Designing a minibinder against ribosomal protein uL30

The chemical problem at this site was how to hold a surface made mostly of loops, where long, flexible, positively charged arginines surround exposed isoleucines and polar backbone. The target was large ribosomal subunit protein uL30 from Mycobacterium kansasii, and the binder was a helical protein of 91 residues. All structures and binding outcomes here were computed, and none was measured.

Target sequence: MSQLRITQVRSTIGARWKQRESLRTLGLRRIRHSVVREDNPQTRGLIAVVRHLVEVESTSVAATGGKTK

Starting binder: QSRRDFLREVFEEVKKLPKASEEGFDELEKLLENKRKEFKRKFGLSSKVAVKIFSALHEKFLEVMEDEKLPFSEEFFEKLVSASEKIIKNN

Computed backbone of the complex, before any changes:
Amino acid sequence: MSQLRITQVRSTIGARWKQRESLRTLGLRRIRHSVVREDNPQTRGLIAVVRHLVEVESTSVAATGGKTK
Amino acid sequence: QSRRDFLREVFEEVKKLPKASEEGFDELEKLLENKRKEFKRKFGLSSKVAVKIFSALHEKFLEVMEDEKLPFSEEFFEKLVSASEKIIKNN
């Protein structure tokens, strides 16, 4: 089972509402916050909308959404 | 009003926001979006440059606002001004 760690690395300043909504659906609320989501088409679709605001890495660890600091 | 003076006003307004709270983080984003538009208009900057500046400011403010122990120091203010001016100079 493949998991993605998705970290918001850029500010939402100037972002369009669709981009803000995609981040919200992913569970990302602020810069430097991370979530772990299943690697599936829905998640990849959301990431594509906000690819310039996030970093994505594959993980085999099932982790709940967490904050990096 | 100079760009520095404008950023001082922004800095002072952010200092009034609740630290280490979701309300404060939400208000910061709203404040900076509004200030970005005013800054762009007042100083004749492109939208792209203004977004770059205020995205950088947002990131820096969050670092201080996330930790109640970190002060809104004059050194921090100088970093905000320096970042803004560097972006303007390079664009």

From the binder's second helix, E22 and F25 met target R30, while E29 and E33 reached target R20 and the loop from T12 to G14. From its third helix, H58 lay against target S11 and I13, E59 and L62 covered target I31, and E63 and E66 paired with target R32. Each mutant was compared with the parent sequence, meaning the best design up to that point, and its mutations were kept only if it scored higher.

1. The first mutant was E33T+S55N. Binder E33 had rested on target I13, hydrogen-bonded to the G14 backbone and formed a salt bridge with R20, while binder S55 only grazed target S11 and I13. The mutant scored below the parent sequence and could not be placed reliably on the target. Threonine is short and uncharged, so losing the glutamate's interactions was a plausible cause, though S55N may have contributed.

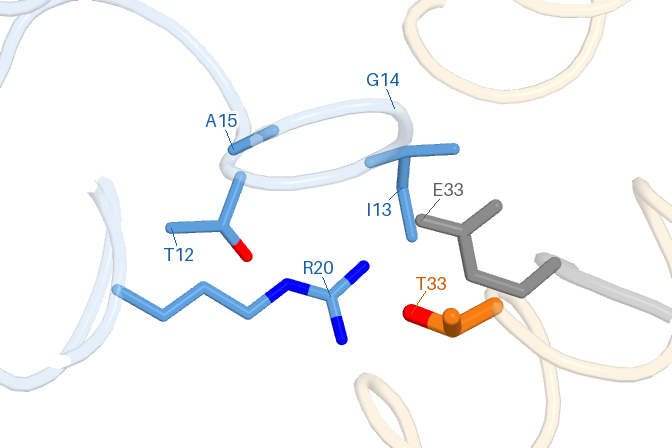
Binder E33T near target I13, G14 and R20, with the old side chain gray, the new one orange and target residues blue. Dashes in these pictures mark polar contacts in a single prediction; a bond that most other predictions lack is treated as absent in the text.

2. R36F+H58L changed a binder arginine that brushed target I13 and G14, and a histidine that hydrogen-bonded to target S11 while lying against S11 and I13. This pair also scored below the parent sequence. No trustworthy bound arrangement emerged. Leucine cannot supply the histidine's hydrogen bond, which may have mattered, but the two mutations were not separated.

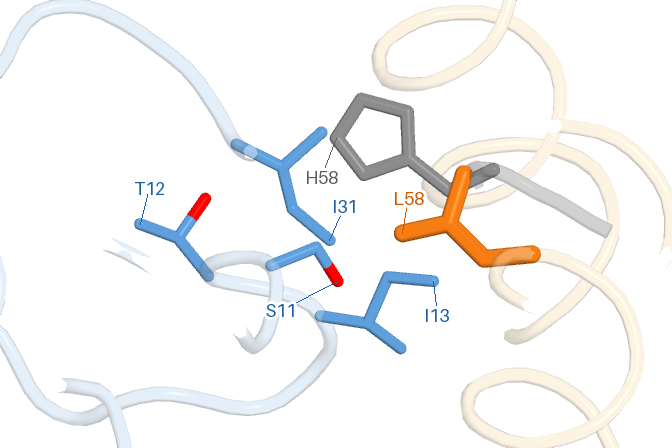
Binder H58L beside target S11, I13 and I31.

3. In E22Q+K48R, binder E22 had formed a salt bridge with target R30, and K48 had no persistent partner. The mutant scored above the parent sequence, and both mutations were carried forward. Q22 now lay against target R29 and hydrogen-bonded to its backbone, whereas R48 still made no steady contact. An amide can donate a hydrogen bond where a carboxylate cannot, making Q22 the likelier contributor.

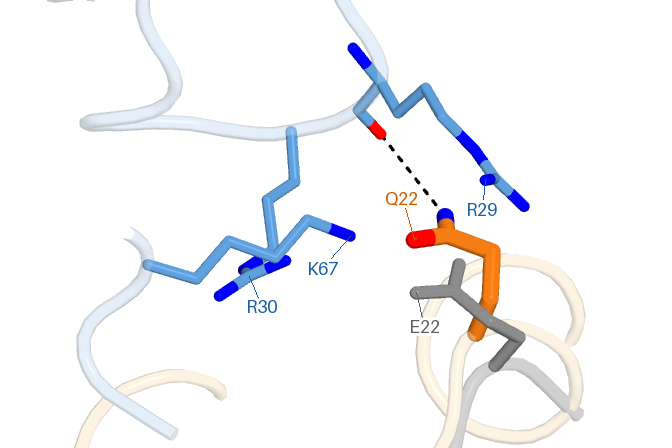
Binder E22Q with target R29 and R30.

4. Next came F25D+E66D. Binder F25 had leaned on target R30, and E66 by now formed salt bridges with target R30 and R32. The result fell below the parent sequence. Each aspartate paired with R30, but position 66 lost R32, and binder E29 lost its bridge to target R20. The new charge pair apparently did not repay those losses and the removal of the aromatic ring.

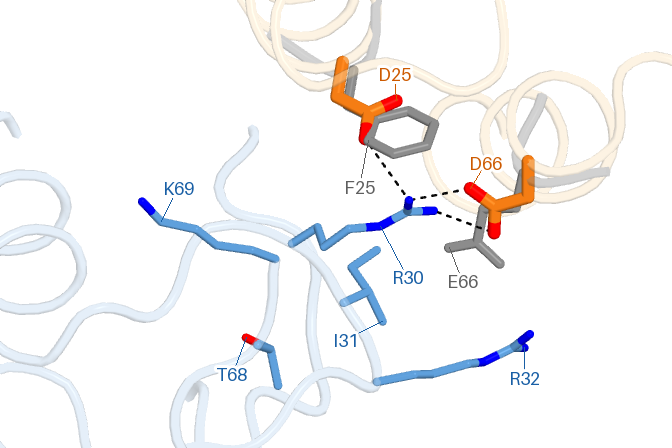
Binder F25D+E66D around target R30, I31 and R32.

5. Q22L+L62Y replaced the binder's glutamine at target R29 and its leucine on target I31. It scored about level with the parent sequence, which was retained. L22 shifted to target R30, and Y62 spread across R30, I31 and R32, hydrogen-bonding to the I31 backbone. Binder E59 moved from target I31 to R10 and S11, while binder E66 lost its bridge to R30. Gains and losses may have cancelled.

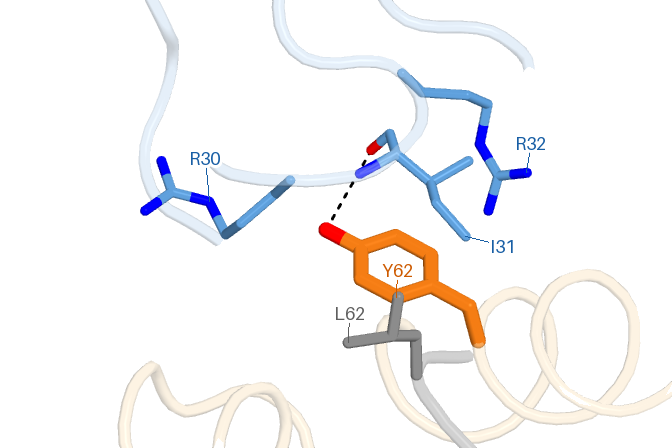
Binder L62Y alongside target R30, I31 and R32.

6. F25Y+S47R added a hydroxyl to the binder ring lying on target R30 and replaced a serine that had no lasting contact. This mutant came out above the parent sequence and took its place. Y25 stayed on R30, and R47 reached the backbone of target G14, although it also approached the positive charge of target R16. The added hydrogen bond may have outweighed that repulsion, but the tyrosine could also have helped.

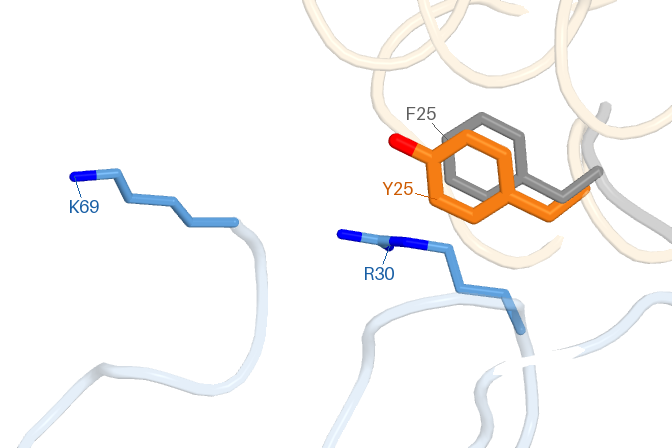
Binder F25Y with target R30 and K69.

7. E29Q+E66D altered two binder glutamates: E29 had engaged target T12 and R20, and E66 had spanned target R30 and R32. The mutant scored below the parent sequence. Q29 preserved the hydrogen bond to T12 but lost the salt bridge to R20, and D66 reached only R30. This suggested that charge at 29, length at 66, or both were useful.

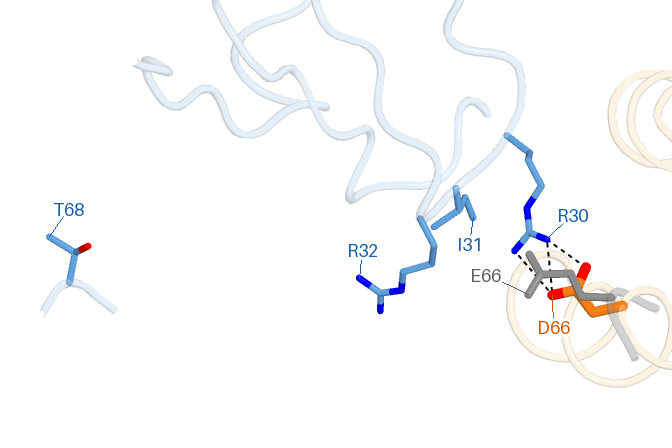
Binder E66D near target R30 and R32.

8. In E29F+E33D, both original binder residues had formed salt bridges with target R20, with E29 also hydrogen-bonding to target T12 and E33 to the G14 backbone. The combination ended up below the parent sequence. F29 pressed against T12, I13 and R20, and D33 against I13, but those polar interactions were gone. Simple packing seemed a poor substitute around this arginine.

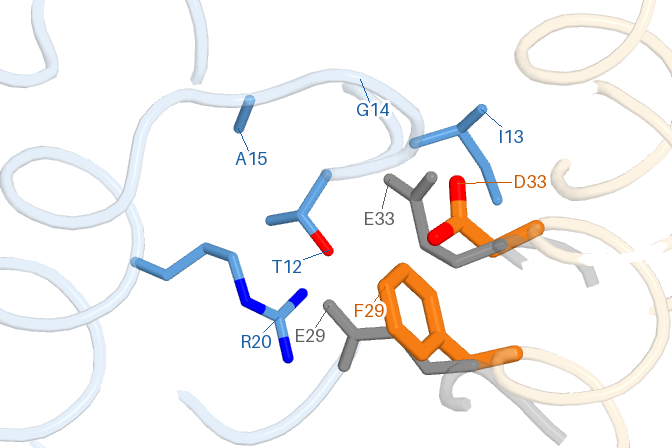
Binder E29F+E33D facing target T12, I13, G14 and R20.

9. H58M+L62I changed neighbors on the binder's third helix. H58 had hydrogen-bonded to target S11 and nestled among S11, I13 and I31, while L62 touched I31. The mutant scored far below the parent sequence. M58 kept its packing on S11 and I13 but lost the hydrogen bond and I31; I62 remained on I31. Losing the polar ring was the likelier cause, and a new hydrogen bond from binder S55 to target S11 evidently did not compensate.

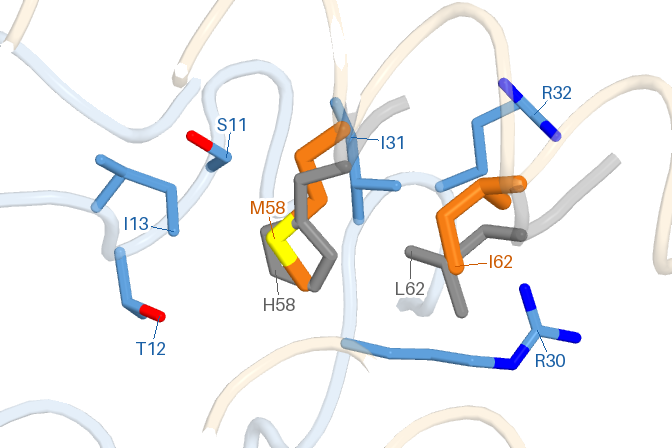
Binder H58M+L62I among target S11, I13 and I31.

10. Q22E+E66D restored the binder's original glutamate where Q22 had held the target R29 backbone, and shortened the glutamate between target R30 and R32. It landed far below the parent sequence. E22 returned to a salt bridge with R30, and D66 paired only with R32. The loss of the backbone hydrogen bond and the shorter reach at 66 may have compounded each other.

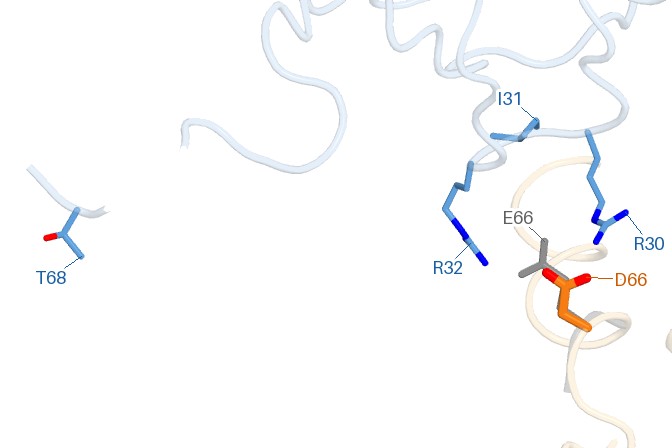
Binder E66D with target R30, I31, R32 and T68.

11. L32K+L62A replaced two binder leucines, L32 at the fringe of target I13 and L62 on target I31. This mutant scored far below the parent sequence, with no dependable placement on the target. Alanine may have left I31 poorly covered, and lysine may have disturbed a nonpolar patch or the binder's own fold, but there were no reliable contacts to decide between them.

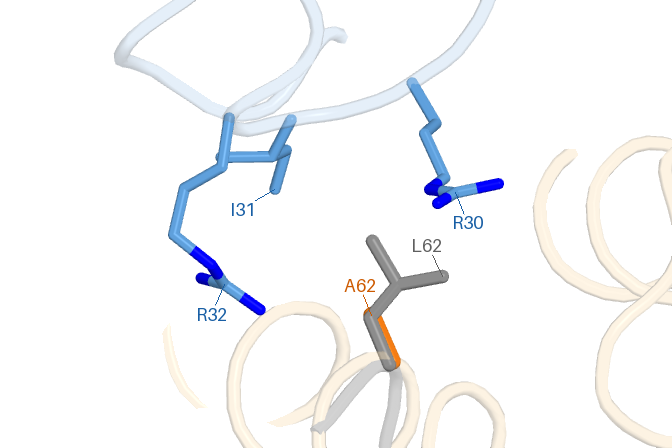
Binder L62A, laid onto the parent's pose, beside target R30, I31 and R32.

12. In Y25E+S55V, binder Y25 had lain along target R30, and S55 had only skimmed target S11 and I13. The score dropped far below that of the parent sequence. E25 made a salt bridge with R30 and V55 settled against S11 and I13, so the contacts did not readily explain the drop. As with F25D, an acid may have been a poor exchange for the ring, though neither was tested alone.

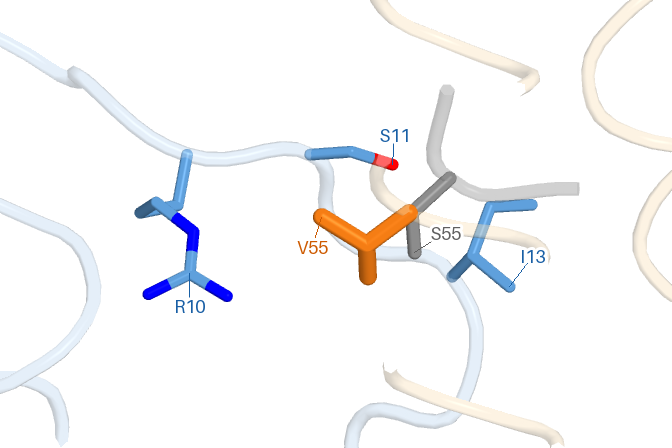
Binder S55V near target R10, S11 and I13.

13. Q22Y+V51F put aromatic rings where binder Q22 had met target R29 and binder V51 had rested on target G14. The pair scored far below the parent sequence. Its bound geometry was uncertain, so crowding was only a guess: glycine lets a partner come close to the backbone, and a space that suited valine may not have accepted phenylalanine.

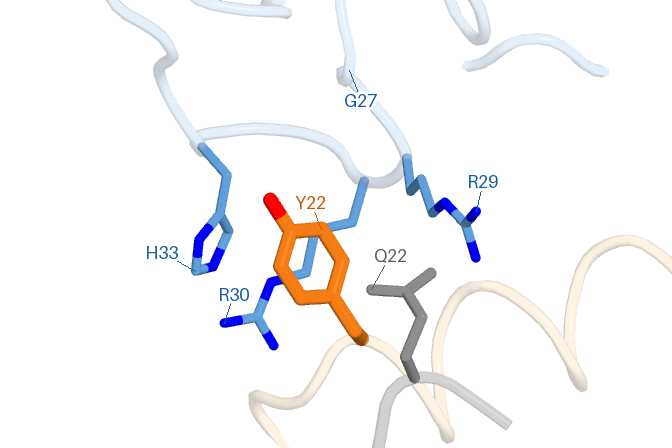
Binder Q22Y with target G27, R29, R30 and H33.

14. R36Y+L62V changed binder R36, which by now lay against target I13, and L62, which covered target I31. The mutant scored above the parent sequence, and both mutations were kept. Y36 covered target I13 and G14, and V62 still reached I31. Binder L32 also closed onto I13, while binder E59 gained a salt bridge to target R10 and a hydrogen bond to the S11 backbone. The ring and the smaller valine together may have let this loop seat more closely.

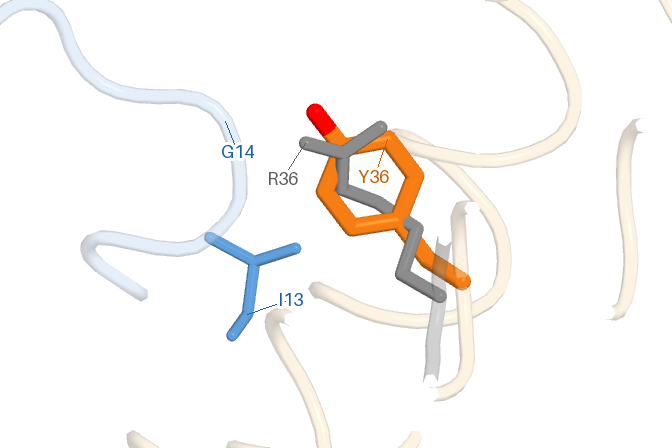
Binder R36Y beside target I13 and G14.

15. R47M+F54I replaced the binder arginine that hydrogen-bonded to the target G14 backbone and a phenylalanine in marginal contact with target I13. It came in below the parent sequence. I54 made fuller contact with I13, but M47 found no steady partner and binder V51 came away from G14. The extra packing probably did not offset the looser fit around that glycine.

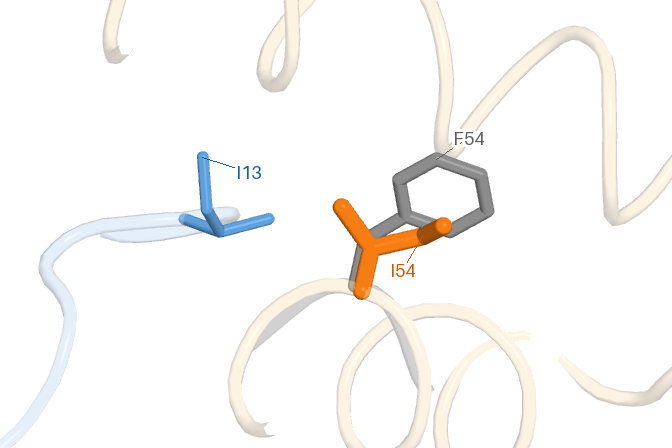
Binder F54I next to target I13.

16. In Q22L+E66K, binder Q22 had hydrogen-bonded to the target R29 backbone, and E66 had lain against and paired with target R30 and R32. The mutant scored below the parent sequence. L22 touched R29 without the hydrogen bond, and K66 sat near the like charge of R32. Binder K66 and A20 picked up target K69, while binder E59 lost its bridge to target R10 and its hold on S11. Charge reversal was a likely part of the cost.

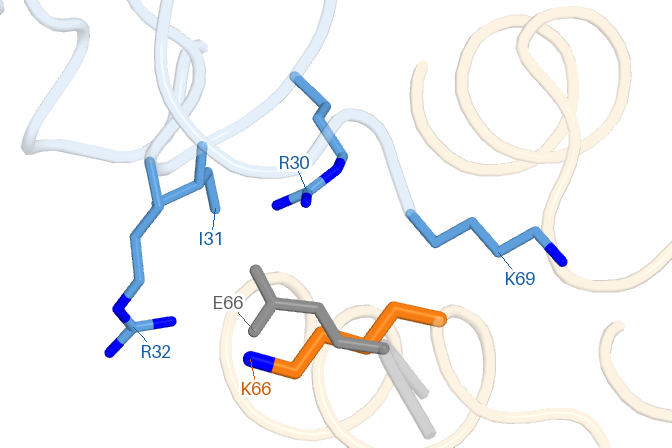
Binder E66K among target R30, R32 and K69.

17. E29D+E59K shortened the binder acid serving target T12 and R20, and reversed the charge of E59, which had engaged target R10, S11 and I31. The outcome was below the parent sequence. D29 preserved its hydrogen bond and salt bridge, whereas K59 retained only I31. Binder L32, V51 and V62 also lost their packing. That pattern pointed toward the lysine, a poor electrostatic match for R10, without clearing the aspartate.

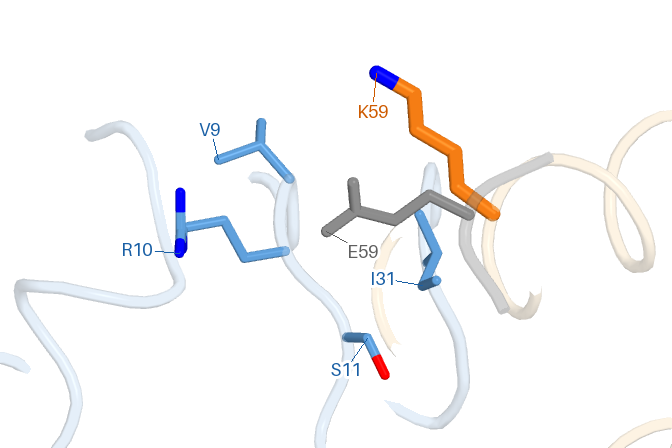
Binder E59K facing target R10, S11 and I31.

18. Q22E+E59Y exchanged the binder amide at target R29 for an acid, and the glutamate at target R10, S11 and I31 for a ring. It scored far below the parent sequence. E22 touched R29 without bonding to its backbone, Y59 lay on target I31 and R32, and binder V62 lost I31. Giving up polar interactions with both target loops probably accounted for the decline.

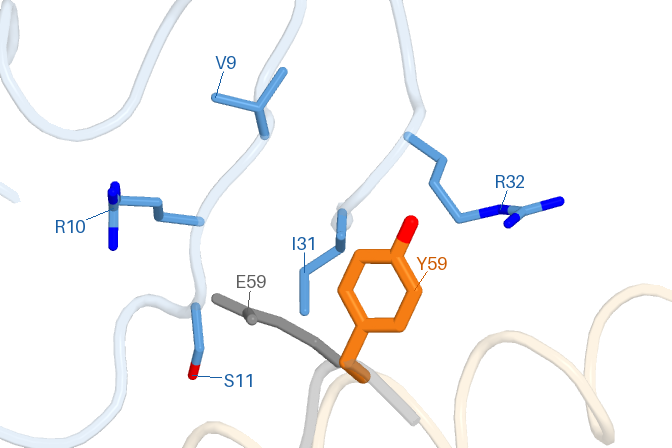
Binder E59Y with target R10, S11, I31 and R32.

The best design was mutant 14, which carried E22Q+F25Y+R36Y+S47R+K48R+L62V. It scored far above the starting binder, and its interface was predicted with confidence.

Final binder: QSRRDFLREVFEEVKKLPKASQEGYDELEKLLENKYKEFKRKFGLSRRVAVKIFSALHEKFVEVMEDEKLPFSEEFFEKLVSASEKIIKNN

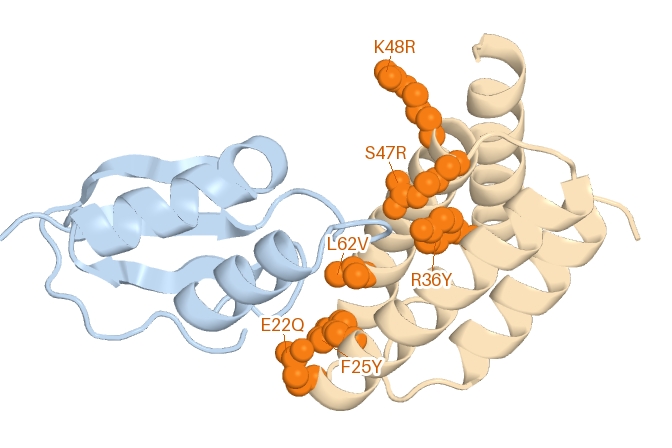
The whole final complex, with the target pale blue, the binder pale orange and side chains that differ from the start as orange spheres.

The predictions favored a binder that met the target's arginines with well-placed acids: E29 and E33 at target R20, E59 at target R10, E63 at target R32, and E66 between target R30 and R32. Binder D26 also paired with target R29, though it, like E63, was never varied. An acid was not preferred everywhere, since the favored designs kept an aromatic ring at binder position 25 against target R30 and a neutral amide at 22 for the target R29 backbone.

Around the target's isoleucines, the predictions favored close packing combined with hydrogen bonds. Binder H58 bonded to target S11 while touching I13 and I31. Binder L32, Y36 and V51 covered target I13 and G14, and binder R47 reached the G14 backbone. Binder position 62 suited a hydrophobic contact with target I31, with valine in the best design and leucine or tyrosine also accommodated.

Because mutations came in pairs, these individual preferences remained inferences. The changes to avoid, as modelled, were shortening, neutralizing or reversing the interface glutamates, putting acids at 22 or 25, and trading the hydrogen-bonding side chains at 47 or 58 for nonpolar ones.